The target was a GYD domain-containing protein from Pseudomonadota.

Target sequence: MPKFITTGRLTKSGVDGLMAKPEDRMPALKALTDAVDAKILSYYLTTGRNDFVMITEGADMESAVSAIMVAVHSGSISDVETVQAWTSAEFAEMANTANDIVGKYQAPGS

Starting minibinder: SKMKRALEVLREILDKKEAEQEKRGVEAALSDIRAAKALAEELQEELEAGVDPNSPESKKKLMTLAQAVIFVLAFYPSN

All the effects described here were computed by scoring the interfaces of predicted structures, and none was measured.

Round 1 tried A6F+P77M, which scored below the starting design. Binder A6, in helix 1, had rested on target V36, and P77, in the binder's tail loop, on target G17. The variant could not be placed reliably, so the contacts offered no explanation.

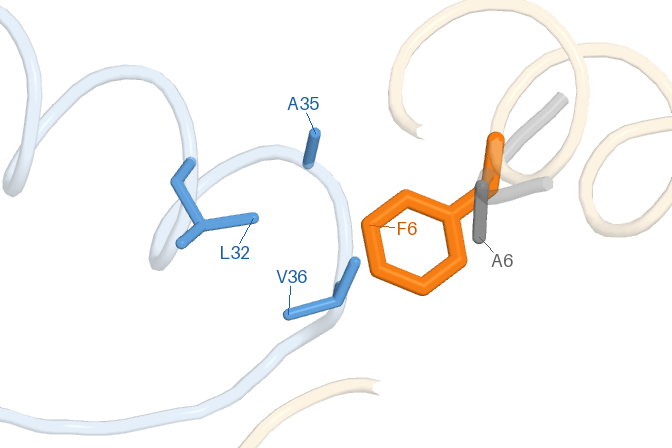
A6F near target L32, A35 and V36, overlaid on the earlier pose, with the old side chain gray, the new one orange and target residues blue. In every panel, a dashed line is a polar contact in that particular model; some don't hold up in repeat predictions, and the text doesn't count them.

F75Y, in round 2, was predicted to impair binding. At the end of binder helix 3, F75 had nestled among target L10, Y43, F52, M54 and I77. An added hydroxyl may be costly to bury in such a greasy pocket, though the variant's pose was too uncertain to confirm this.

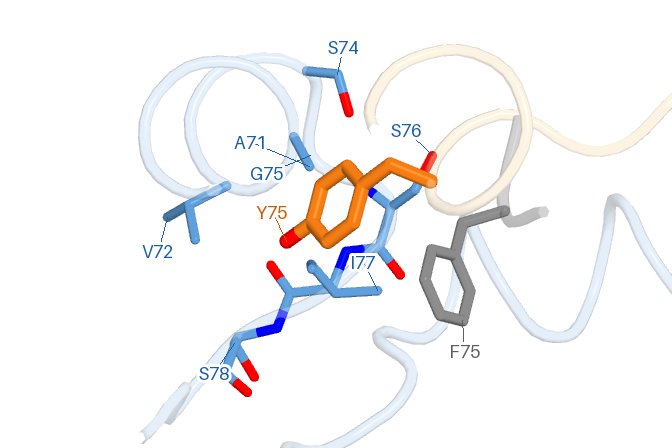
F75Y overlaid on the earlier pose, near target A71, S76 and I77.

Round 3's A28L+P77L also scored below the start. Binder A28, in helix 2, had touched target S74, and again no dependable pose emerged. Both replacements of binder P77 had now lost, hinting that its rigid ring helped shape the tail, but neither was tested alone.

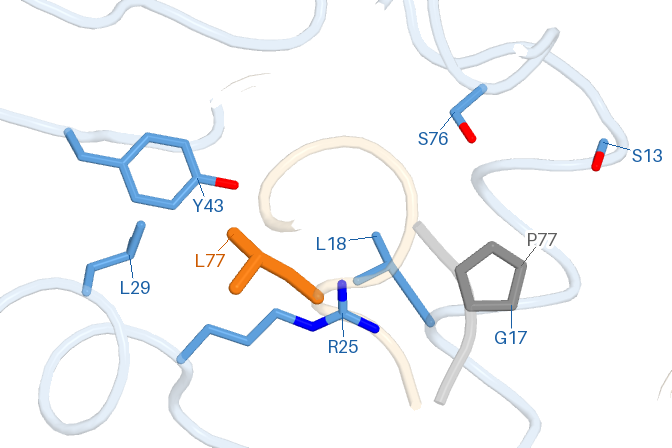
P77L overlaid on the earlier pose, near target G17, L18 and R25.

In round 4, K60Q+S78N was predicted to be harmful. Binder K60 had formed salt bridges with target D60 and E62, while binder S78 hydrogen-bonded to target E23. Neutral glutamine cannot form salt bridges, but with two substitutions and no trustworthy pose, the cause stayed open.

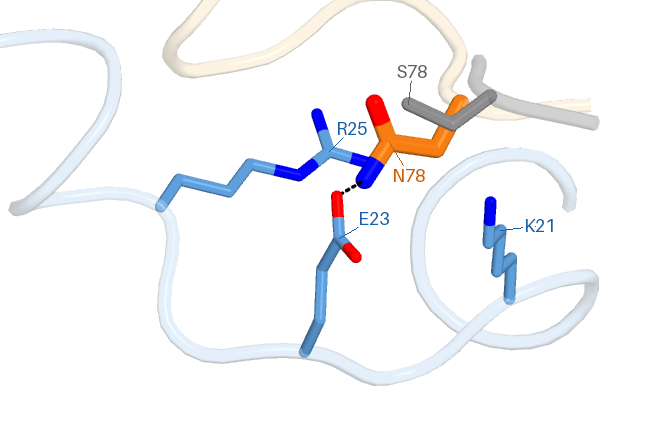
S78N beside target K21, E23 and R25.

Round 5 introduced Q67M+V69T, which scored above the start and became the best design so far. Binder Q67 had touched target S63 and hydrogen-bonded to the backbone of target A64. Methionine instead lay against target T56, A59 and A64, while binder T69 kept valine's contact with target L32. Nonpolar packing may have outweighed the lost hydrogen bond, though neither substitution could claim the gain alone.

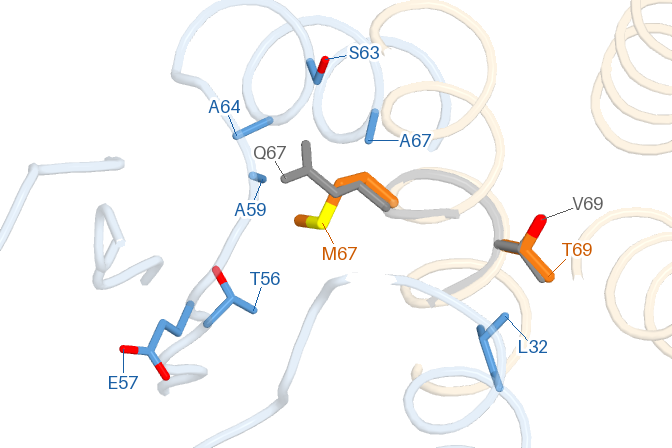
Q67M+V69T with target L32, T56, A59 and A64.

Adding A68M+A74L in round 6 was predicted to improve binding, and both were kept. Binder M68 retained alanine's contact with target A67 and also reached target V70. Binder L74 stayed against target L29 and Y43, its backbone still bonding to target R25 but no longer to Y43. Together, the larger side chains probably covered this hydrophobic surface more fully.

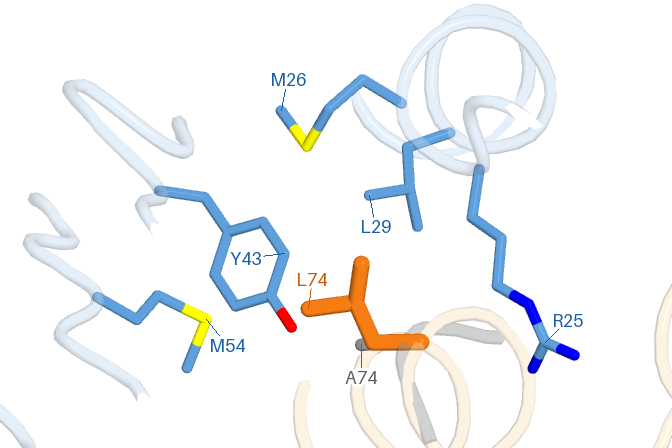
A74L among target R25, L29 and Y43.

K60Y+S78Y, in round 7, scored below the best design so far. Binder Y60 added packing against target E62 and S63 and a hydrogen bond to target S66. However, binder S78 had hydrogen-bonded to target E23 and R25, which the bulkier tyrosine only grazed. That loss may have outweighed the gains.

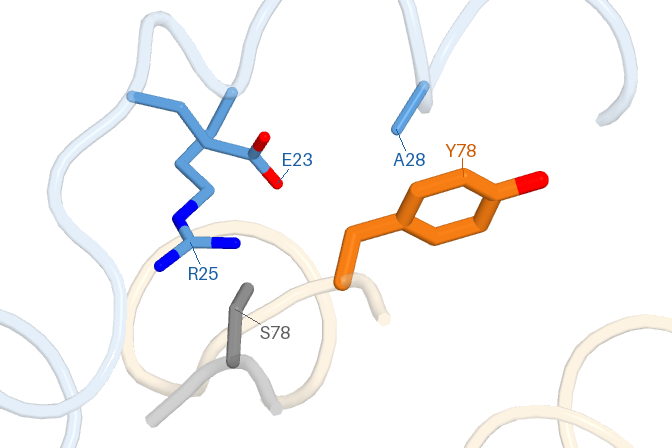
S78Y near target E23, R25 and A28, with the old binder overlaid on the new pose.

Round 8 tested K17Q, which was predicted to improve binding greatly and was carried forward. In binder helix 1, K17 had held a positive charge close to target R25. Glutamine made no lasting target contact, so the likely benefit was relief from repulsion. Elsewhere, binder F75 gained a backbone hydrogen bond to target R25, binder Y76 a hydrogen bond to target S13, and binder K60 a salt bridge with target E62.

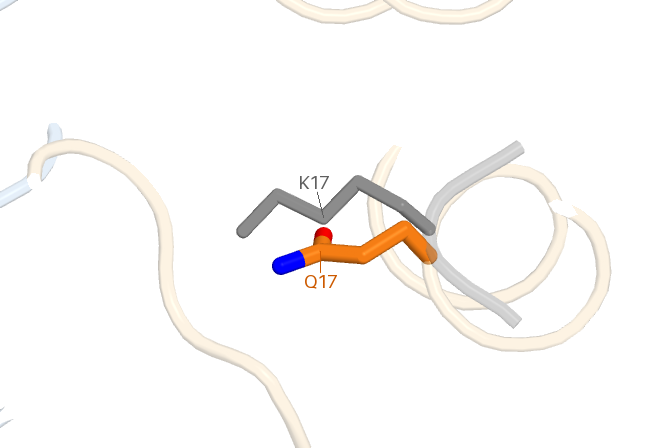
K17Q, with no target residue close enough to draw.

In round 9, Y76F scored far below the new best design. In the binder's tail, Y76 had hydrogen-bonded to target S13 and S76. Phenylalanine touched both serines but bonded to neither, and the link from binder F75 to target R25 disappeared. Since only a hydroxyl was removed, that group probably helped anchor the tail.

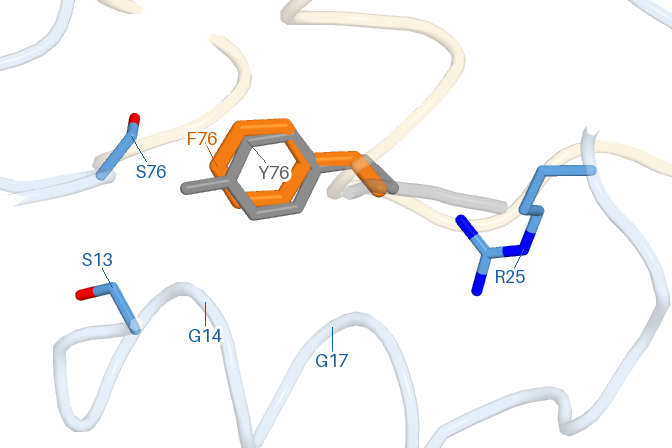
Y76F with target S13, G17, R25 and S76.

Round 10's V26N was predicted to be very harmful. Binder V26, in a loop, had only brushed target S13, and asparagine found no stable partner. Yet hydrogen bonds vanished from binder D32, F75 and Y76 to target S76, R25 and S13, respectively. The valine may have supported this network indirectly.

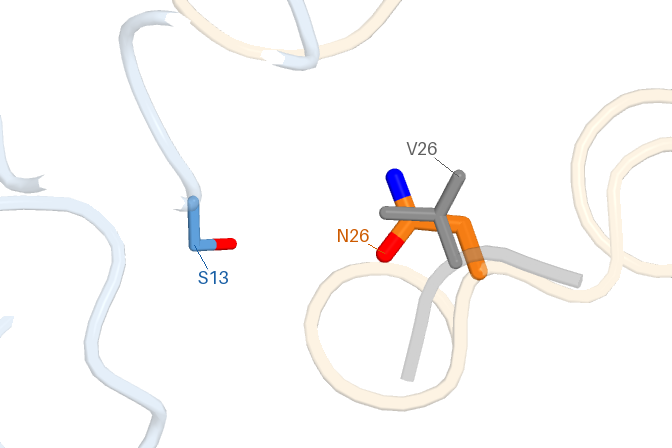
V26N beside target S13.

With T69V+Y76F, round 11 scored far below the best design so far. Restoring valine at binder position 69 preserved the contact with target L32, while binder F76 again lacked hydrogen bonds to target S13 and S76. Given round 9, the missing hydroxyl seemed explanation enough.

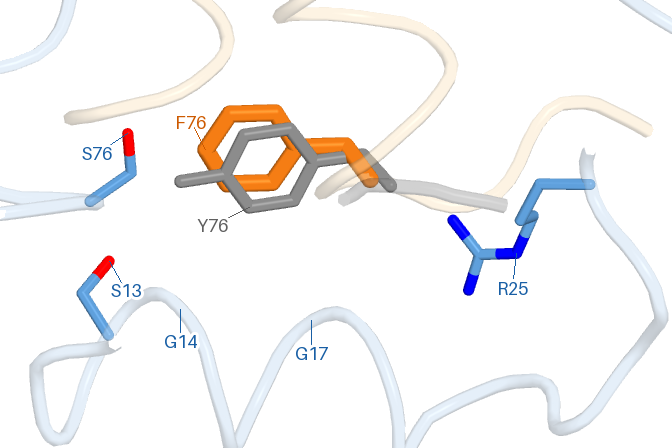
Y76F near target S13, G14 and S76.

Round 12 tried R24L+Y76Q, which was predicted to impair binding. R24, in binder helix 1, had skimmed target A20 and K21, whereas leucine made no persistent contact. Binder Q76 hydrogen-bonded to target R25 but gave up tyrosine's contacts with target S13, G17 and S76. Polarity alone apparently could not replace a hydroxyl held out on a ring, though R24L may also have mattered.

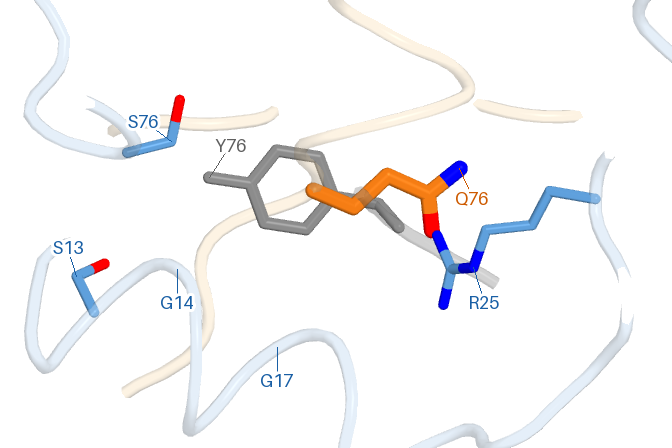
Y76Q with target S13, R25 and S76.

L10M+L74W, in round 13, scored below the best design so far. Binder M10 still touched target L32, and binder W74 kept leucine's contacts while adding a hydrogen bond to target Y43. The contacts did not explain the decline.

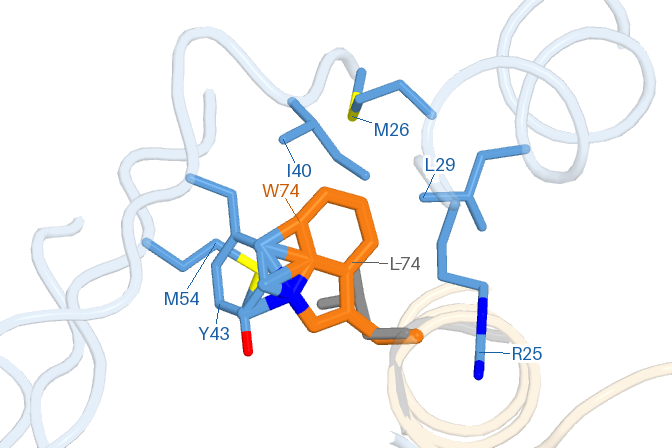
L74W among target R25, L29, Y43 and M54.

In round 14, L62I+Y76W was predicted to impair binding severely. Isoleucine at binder position 62, in helix 3, lost leucine's contact with target V36. Binder W76 lay against target S13, G17 and S76 without hydrogen-bonding to either serine. Both losses could have contributed, and the second again suggested that an aromatic ring was not enough.

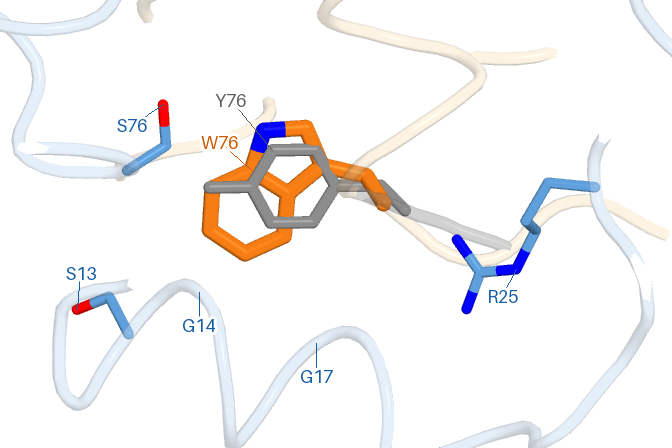
Y76W near target S13, G17 and S76.

Round 15's L10S scored far below the best design so far. Binder L10 had pressed against target L32, which the small, polar serine hardly reached. Binder V9 picked up a contact with that leucine, but binder F75 lost its bond to target R25. Helix 1 appeared to need hydrophobic bulk here.

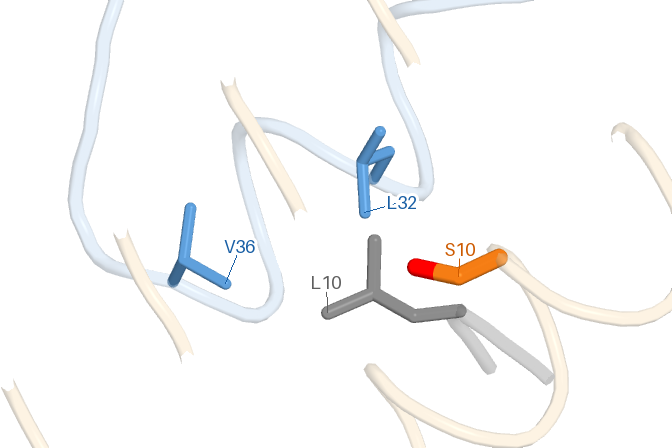
L10S beside target L32 and V36.

I70A+L73V, in round 16, was predicted to be harmless, but brought no clear gain and was not kept. Binder I70 had packed against target L29, L32 and I40, whereas alanine just brushed the two leucines. Binder V73 maintained contact with target A28 and L29. This stretch of helix 3 seemed more tolerant of trimming than its contacts implied.

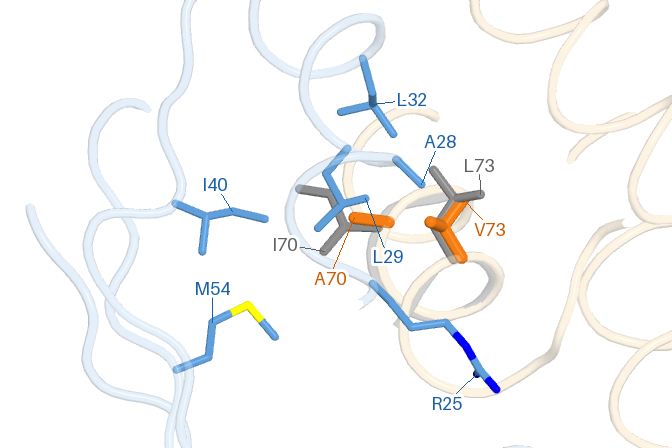
I70A+L73V with target A28, L29, L32 and I40.

Round 17 combined I70R+Y76F and scored far below the best design so far, with no reliable pose. Arginine would bring a charge to the hydrophobic patch of target L29, L32 and I40, a plausible penalty. However, Y76F alone had already caused a large drop, so arginine's share was unknown.

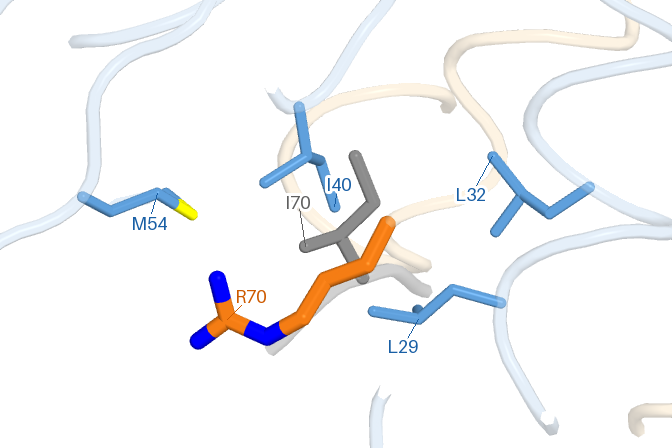
I70R overlaid on the earlier pose, near target L29, L32 and I40.

In round 18, K60G+L73A scored about level with the best design so far and was not adopted. Binder G60 lost the salt bridge with target E62 but kept its backbone hydrogen bond to target S63. Binder A73 still touched target L29, though no longer target A28. Neither original side chain appeared essential in this design.

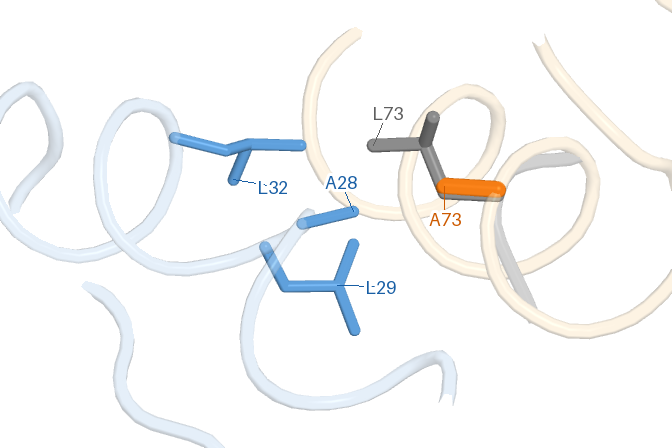
L73A beside target A28, L29 and L32.

The best design overall came from round 8. It carried K17Q+Q67M+A68M+V69T+A74L, scored far above the start and had a confidently predicted interface.

Final sequence: SKMKRALEVLREILDKQEAEQEKRGVEAALSDIRAAKALAEELQEELEAGVDPNSPESKKKLMTLAMMTIFVLLFYPSN

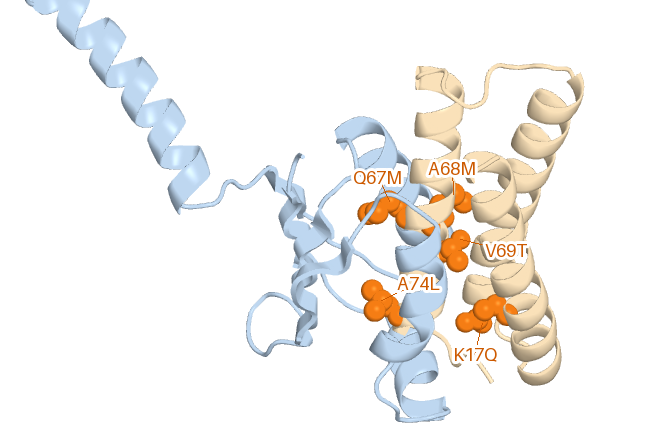
The final complex, with the target pale blue, the binder pale orange and the substituted side chains as orange spheres.

Against this target, the predictions favored a hydrophobic face bordered by well-placed hydrogen bonds. Binder helix 3 supplied most of that face: F71 against target M54, A67 and I68, and F75 against target L10, F52 and I77. Larger nonpolar side chains at binder positions 68 and 74 were favored as a pair, as was M67 with T69. Helix 1 contributed binder L10 against target L32. Binder positions 60, 70 and 73 tolerated smaller residues in the combinations tried.

At the border, the predictions favored neutral glutamine at binder position 17, valine at 26, and tyrosine at 76 to hydrogen-bond with target S13 and S76. The backbone bond from binder F75 to target R25 also looked worth preserving, as it vanished in many lower-scoring variants. The clearest things to avoid on the binder were a positive charge at 17 near target R25, polar replacements at 10 or 26, an added hydroxyl at 75 and a missing one at 76.